The binder covered a mostly helical surface of its target, a bacterial type I restriction modification DNA specificity domain-containing protein. A long target helix offered hydrophobic side chains followed by a more polar stretch, while a neighbouring helix, short strands and a loop tryptophan completed the site.

Target sequence: MEQWKQYKLGELITLNSGGTPDKSNKSYWGGDIPWISAKFMYDDYLYSSELKISQEGLDNGSRLAPKGSILLLTRGSGLFNHIPVCYVMKDLAYNQDVKCIESNNKELVSTKFLFYWLMGNKNSIGAILETTGIGAGKIDTNRLKDIRISLPPKEYQQALIGFAESIMHKIELNRRINDNLKLIA

Starting binder sequence: DDEEDLSEEEKEERAKRFIEKAKQAKEEVDGLESEGLSSEELEGQNEKLQKMLDIVMADLKMILKLFQ

Co-folded model of the target and the binder:
Amino acid sequence: MEQWKQYKLGELITLNSGGTPDKSNKSYWGGDIPWISAKFMYDDYLYSSELKISQEGLDNGSRLAPKGSILLLTRGSGLFNHIPVCYVMKDLAYNQDVKCIESNNKELVSTKFLFYWLMGNKNSIGAILETTGIGAGKIDTNRLKDIRISLPPKEYQQALIGFAESIMHKIELNRRINDNLKLIA
Amino acid sequence: DDEEDLSEEEKEERAKRFIEKAKQAKEEVDGLESEGLSSEELEGQNEKLQKMLDIVMADLKMILKLFQ
């Protein structure tokens, strides 16, 4: 069996910034592409957002996060309260305060394992949180890449993913059922 | 700190126990019913599920620390 091996997170990921299309250009806004900001990063799984952009907006001011990637909020005052980490369930765009993370070596570690690892290790991310000159929170990408991660063998990674997905899916199911009960009441 | 002196065999044993514990937790979760529960029961089940997730993630962090 392969031994557990230690890496810097930066050795295992690609990391990209998003953007905000010019808000005064109406042709950039309203289309079919969900556009993610901190406001929409409350769910563990992201399918859409109320605010959307067009393909022209994407091409001229933002970046696509593919299905199966991770979004991490790296700037904003809300970071002092919690650190949003979301799994992308549908191709979508994101703003400049958000980073898109993917595995750069899927034979070594899946992006989905990295998602659950990040969710379980928010304290390590919180430890590198900084304050900007204007008082907002910031996660420095170089310090993020220097966080150490020990990878289990792929078989262990798969076992963890199955457990975590079962729990999170049940929690989400219960929330949806409960929301329907509260609407009826 | 003294717990950092575990042998490689003891570290591997703990990793295997973590995986078995995670598999058992998955079976328990898969067996839980959601339909027909009241709002209070659904909230209570989610509190239990979150505690299970927190415990296993804490165990994972501890296992990962042993192999750093």

The 68-residue minibinder lay on this surface with two helices. In the middle, binder A22, V29, L49, L53 and V56 covered target F163, I167 and I171. At one end, binder S34, S39, E43, Q45 and N46 hydrogen-bonded to target N174 or N178. At the other, binder A15, I63, L64 and F67 gathered around target W4. Substitutions below are always in the binder, and residues numbered above 68 always belong to the target. All structures and binding effects described here were computed, not measured.

## Trial 1: D30E, L42T, L49M

With D30E, L42T and L49M, the modelled interaction became much weaker than in the starting design. Binder L42 had rested against target N174, I177 and N178, whereas the shorter threonine reached only N174. E30 lost the aspartate's hydrogen bond to S166, and binder E43 lost its bond to N178. M49 still met K170 and I171, so the losses elsewhere seemed the likelier cause, although no substitution was isolated.

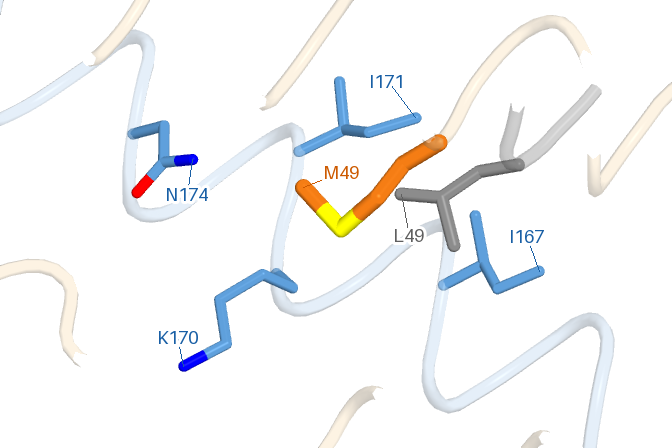
L49M is shown with the old side chain in gray, the new one in orange, and target I167, K170, I171 and N174 in blue. Throughout, dashed lines are the polar contacts of just the one model drawn; the text follows the consensus of the predictions, so the two can differ.

## Trial 2: K61E, F67M, Q68H

Combining K61E, F67M and Q68H left the ranking about level with the start. Methionine took over the phenylalanine's contact with target W4, suggesting that an aromatic ring was not essential there. E61 only grazed G120, where lysine had packed, and position 68 stayed on the fringe of the interface.

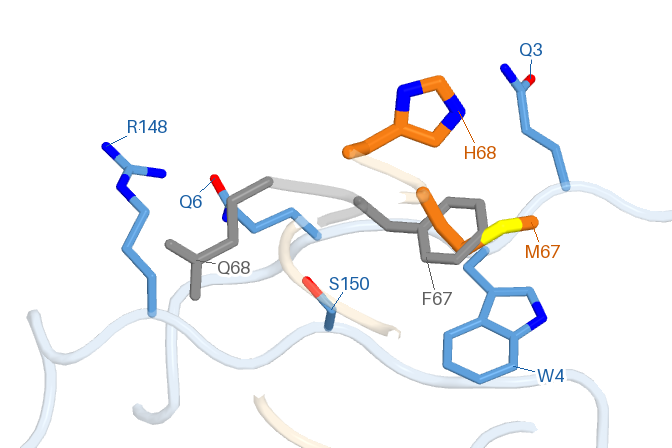
F67M and Q68H are shown beside target Q3, W4, Q6, R148 and S150.

## Trial 3: A25R, N46V, L60M

The variant carrying A25R, N46V and L60M was predicted to bind about as tightly as the start. Binder N46 had hydrogen-bonded to target N174 and the backbone of I171. Valine could not form those bonds, but lay against both residues and R175. R25 stayed on F163, M60 added Y116, and binder M52 reached I167. The extra packing may have offset the missing bonds.

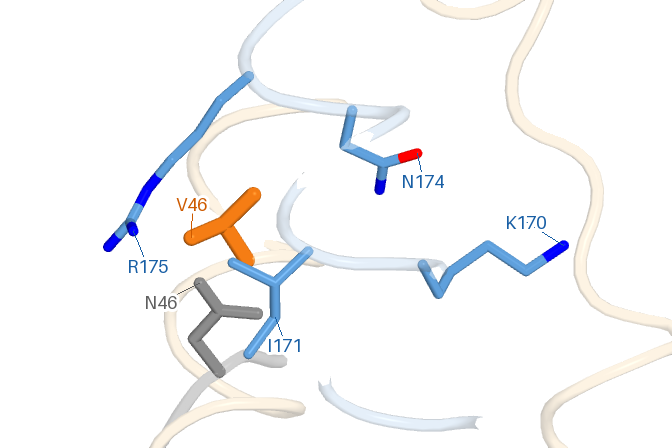
N46V is shown among target K170, I171, N174 and R175.

## Trial 4: L60M

On its own, L60M made no appreciable difference to the ranking. Methionine, hydrophobic and similar in size to leucine, kept this second-helix position against target L160. A salt bridge appeared between binder K23 and target E155 without evident benefit, and the start remained the best design so far.

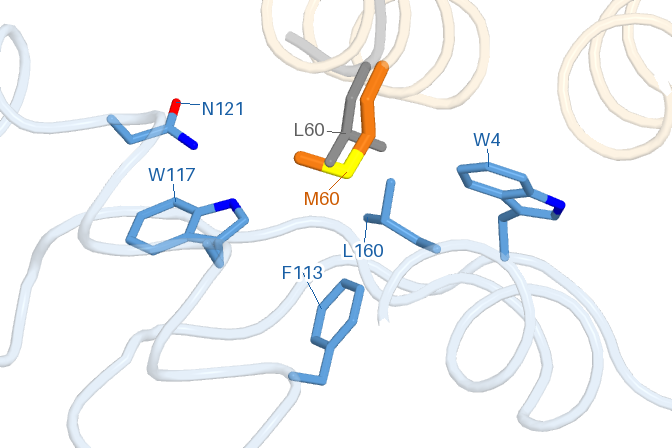
L60M is shown with target W4, F113, W117, N121 and L160.

## Trial 5: L64S

L64S made the modelled interaction stronger and was carried forward in the best design so far. Leucine, late in the second helix, had contacted target W4, W117 and S150, while the small, polar serine only brushed W4 and S150. Those local contacts did not explain the gain. Farther away, binder K26 acquired a hydrogen bond to S166 and binder I19 left A159, so the binder may have settled differently.

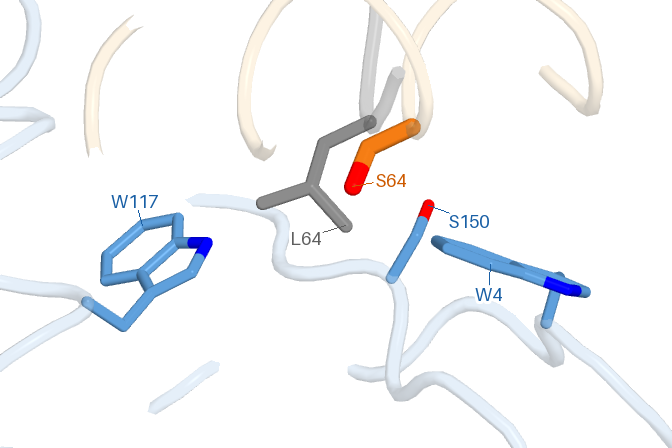
L64S is shown next to target W4, W117 and S150.

## Trial 6: A25G

A25G ranked about the same as the best design so far and was not kept. Removing the methyl group from this first-helix position left little contact with target F163, and binder I19 slipped off L160. The alanine apparently contributed little, perhaps because other binder residues also covered F163.

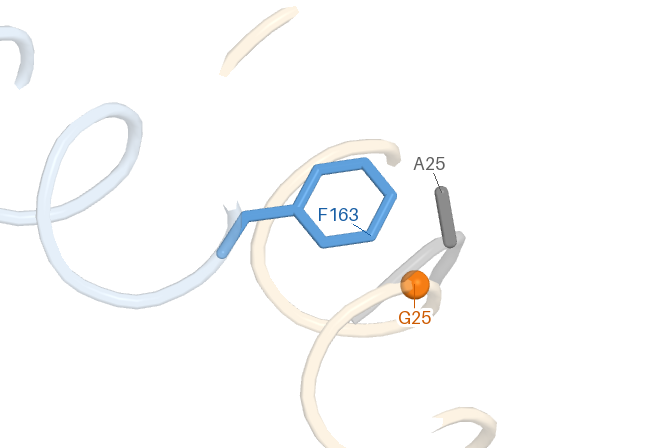
A25G is shown opposite target F163.

## Trial 7: K23R, L60F, F67R

Together, K23R, L60F and F67R left predicted binding essentially unchanged. R23 exchanged contact with A159 for a salt bridge to E155. The larger F60 lay against target W4, F113, P152 and L160, where leucine had made only glancing contacts. R67 stayed on target W4 and hydrogen-bonded to the backbone of target E2 and W4. These added contacts brought no better ranking, and the substitutions were dropped.

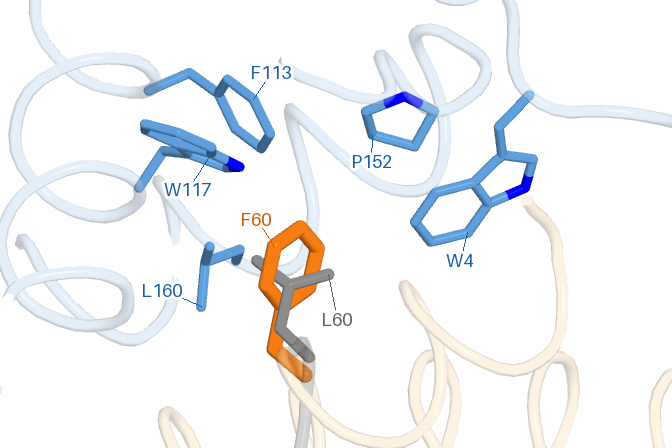
L60F is shown among target W4, F113, W117, P152 and L160.

## Trial 8: A15L, K26S, V29F

A15L, K26S and V29F, all in the first helix, caused the modelled interface to deteriorate sharply. L15 added contact with Y156. S26 preserved the hydrogen bond to S166 but lacked the long lysine chain that had covered G162 and F163. F29 met F163 and I167, where valine had met S166 and I167, and binder M52 came off F163. Lost coverage and crowding by the new ring were both plausible causes.

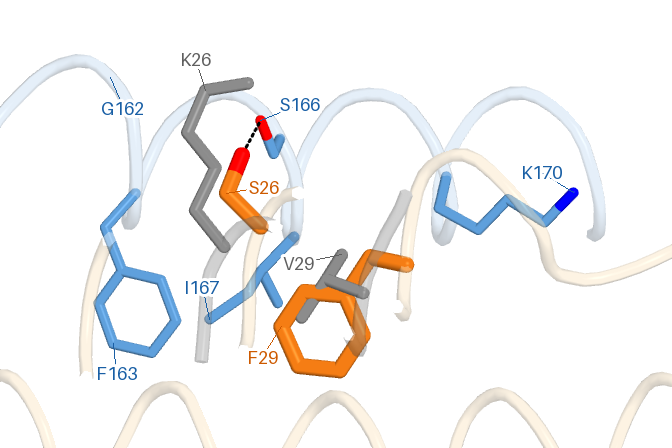
K26S and V29F are shown with target G162, F163, S166, I167 and K170.

## Trial 9: L32R, L42V, N46F

The design with L32R, L42V and N46F ranked far worse. It could not be placed reliably on the target, so its new contacts were unknown. Previously, the backbone of binder L32 had bonded to K170, L42 had covered N174, I177 and N178, and N46 had bonded to I171 and N174. Since valine had been tolerated at 46, phenylalanine's bulk or the accompanying substitutions were likelier causes than the loss of asparagine alone.

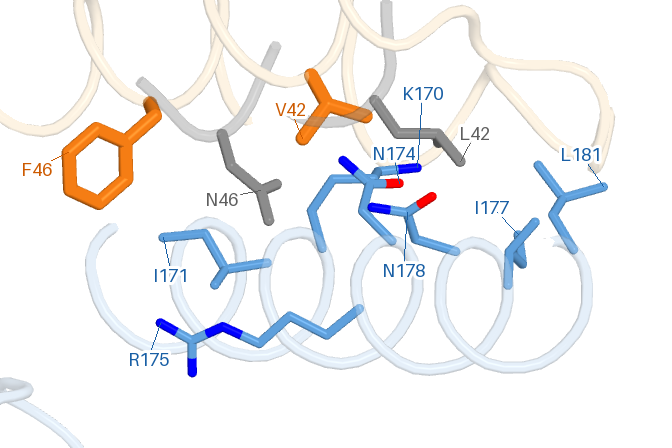
N46F and L42V are laid onto the earlier design's pose, beside target K170, I171, N174, R175, I177, N178 and L181.

## Trial 10: S34D, Q50M, I63A

After S34D, Q50M and I63A, the binder was predicted to bind more weakly. In the loop between the helices, S34 had touched L173 and hydrogen-bonded to N174. Aspartate instead paired with the positive K170 and touched I177. M50 gained packing against I171, and A63 still met target W4. Binder K26 also lost its bond to S166, so the new contacts may not have repaid those disrupted.

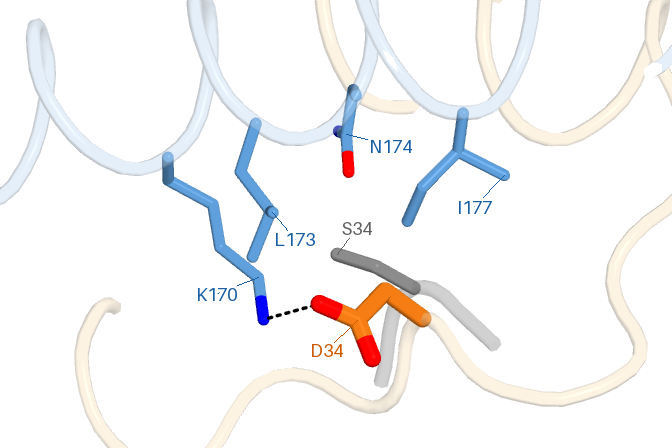
S34D is shown near target K170, L173, N174 and I177.

## Trial 11: L32M, L42P, L49V

L32M, L42P and L49V greatly weakened the modelled interaction. No dependable bound arrangement emerged to compare with the leucines' contacts, which had run from target I167 to N178. Proline lacks the backbone hydrogen used in helical bonding and may have distorted the second helix, while valine offered less reach at 49. Neither explanation was tested separately.

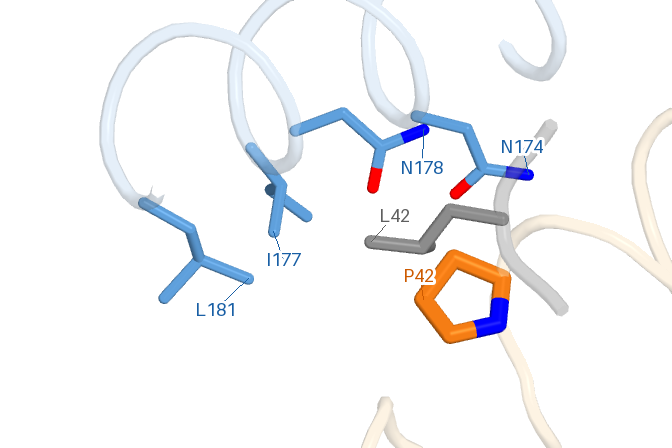
L42P is shown with target N174, I177, N178 and L181.

## Trial 12: E43R, L49A, L60V

The modelled interface deteriorated with E43R, L49A and L60V. R43 reversed a charge and lost the glutamate's hydrogen bond to N178. A49 retained I167 and I171 but no longer reached K170, while V60 shifted toward S150. The missing bond and thinner hydrophobic packing could each have contributed.

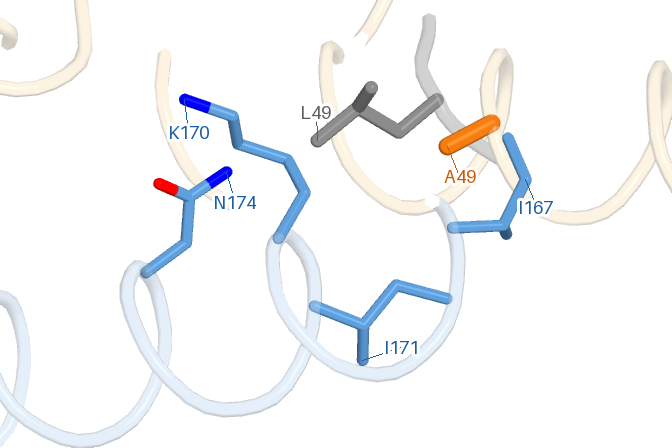
L49A is shown facing target I167, K170, I171 and N174.

## Trial 13: S34Q, Q45H, K61Y

S34Q, Q45H and K61Y ranked on a par with the best design so far, which still carried only L64S. Binder positions 34 and 45 both gave up hydrogen bonds to N174. In exchange, Q34 touched I177 as well as L173, and Y61 settled against N121. Those bonds therefore appeared dispensable, or replaceable by packing.

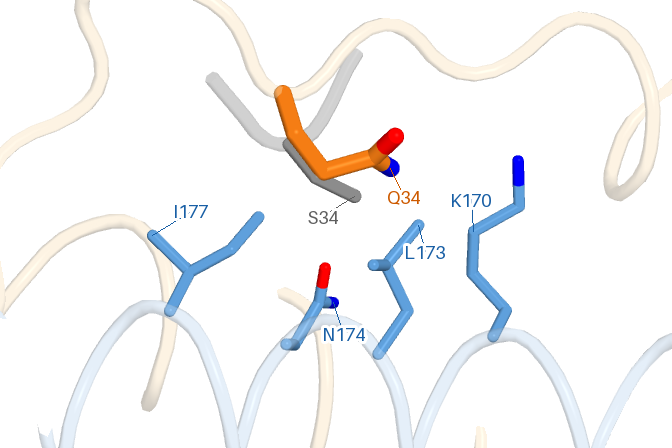
S34Q is shown beside target K170, L173, N174 and I177.

## Trial 14: A25G, M57L, I63V

With A25G, M57L and I63V, the binder was predicted to bind more tightly, and all three were carried forward. M57 had contacted Y116, whereas the branched leucine spread across Y116, M119 and G120 on the neighbouring target helix. V63 kept target W4, G25 largely released F163, and binder L60 gained W117. As A25G alone had been neutral, a better fit along the second helix was a reasonable inference, though no single substitution could be credited.

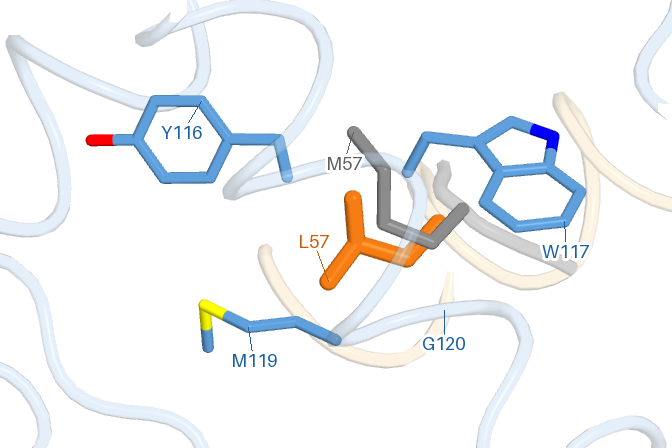
M57L is shown against target Y116, W117, M119 and G120.

## Trial 15: E10Q, V56L, Q68L

E10Q, V56L and Q68L improved the modelled interface, and all entered the best design so far. V56 had touched only F163, but the longer leucine also reached L160 and A164. At the binder's end, L68 lay against target Q6, R148, I149 and S150, a patch that glutamine had merely skimmed. The backbone of binder F67 also gained hydrogen bonds to target Q6 and S150. Position 10 made no lasting contact before or after, so the added hydrophobic packing seemed the likelier source of the gain.

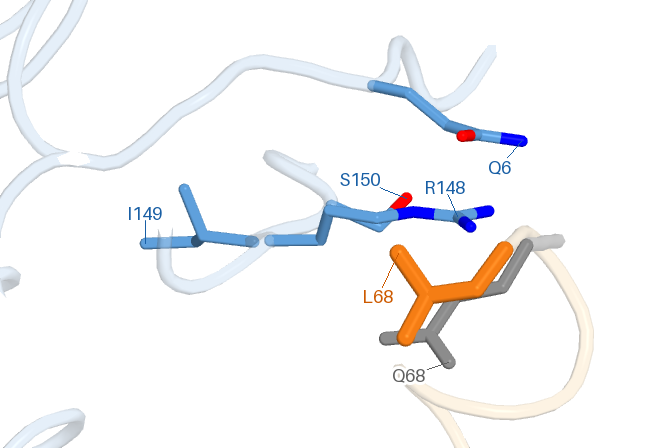
Q68L is shown with target Q6, R148, I149 and S150.

## Trial 16: I55Q, S64L, F67Y

Introducing I55Q, S64L and F67Y left the ranking much as it was, and none was kept. Position 55 did not engage the target, and Y67 reproduced the phenylalanine's contacts. The restored L64 touched target W4, S150 and P152, while binder L60 lost W117. The earlier advantage of serine may therefore have depended on its surroundings, or been masked by the other substitutions.

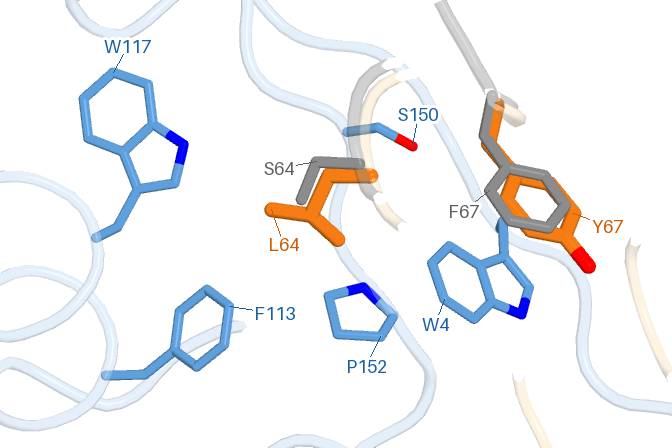
F67Y and S64L are shown near target W4, F113, W117, S150 and P152.

## Trial 17: L57F

L57F alone ranked worse than the best design so far. Phenylalanine retained Y116 and M119 and added G120, but binder L60, about one helical turn away, lost F113. The rigid ring may have been too bulky to let its neighbours sit closely against the target.

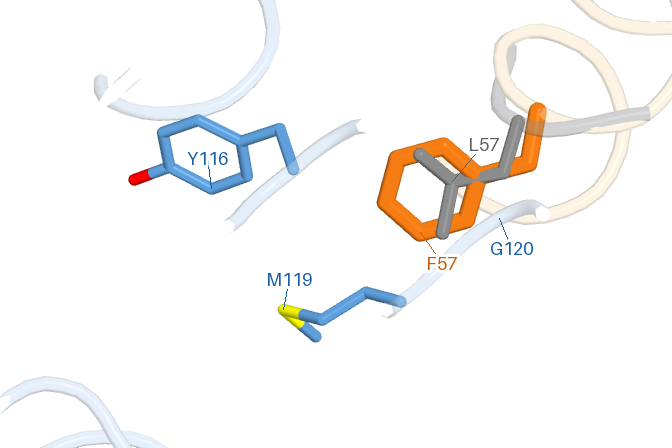
L57F is shown against target Y116, M119 and G120.

## Trial 18: V29H

The single substitution V29H made the modelled interaction much weaker. Valine had nestled among F163, S166, I167 and K170, and histidine kept only F163. Hydrogen bonds from binder K26 to S166 and from the binder's F67 backbone to S150 also disappeared. Together with the earlier V29F variant, this suggested a space suited to a compact hydrophobic side chain and too tight for a ring.

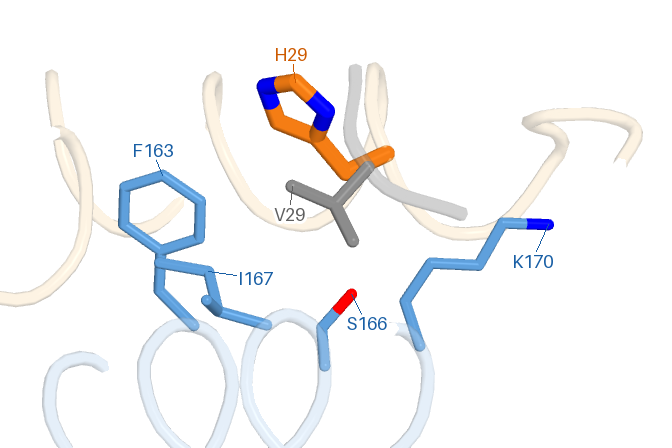
V29H is shown among target F163, S166, I167 and K170.

## The resulting design

The best design overall came from trial 15 and carried E10Q, A25G, V56L, M57L, I63V, L64S and Q68L. It ranked far better than the start, and its interface was predicted with confidence.

Final binder sequence: DDEEDLSEEQKEERAKRFIEKAKQGKEEVDGLESEGLSSEELEGQNEKLQKMLDILLADLKMVSKLFL

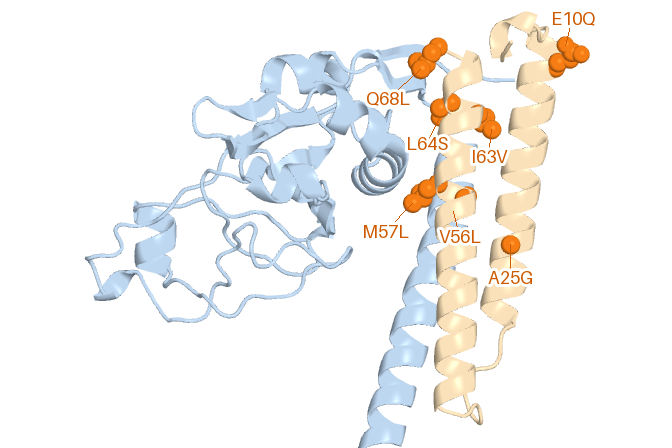
The final complex is shown with the target in pale blue, the binder in pale orange, and side chains that differ from the start as orange spheres.

The predictions favored aliphatic side chains along the target's long helix. The clearest case was a compact valine at binder position 29. Leucines at 42 and 49 also appeared to carry the interface, since every variant replacing either ranked worse, though always alongside other substitutions. Around them, the predictions favored keeping binder K26 and D30 as hydrogen-bonding partners for S166, and E43 for N178. Individual bonds to N174 were more negotiable.

Toward the binder's end, the favored combinations placed leucine at 56 against L160, F163 and A164, at 57 against Y116 and M119, and at 68 against the target's strands. Binder positions 25, 60, 61 and 67 accepted varied side chains, and a small serine sufficed at 64. The predictions argued against rings at 29 and 57, against combinations that shortened 42 or 49, and against assuming that additional contacts alone would strengthen the modelled interaction.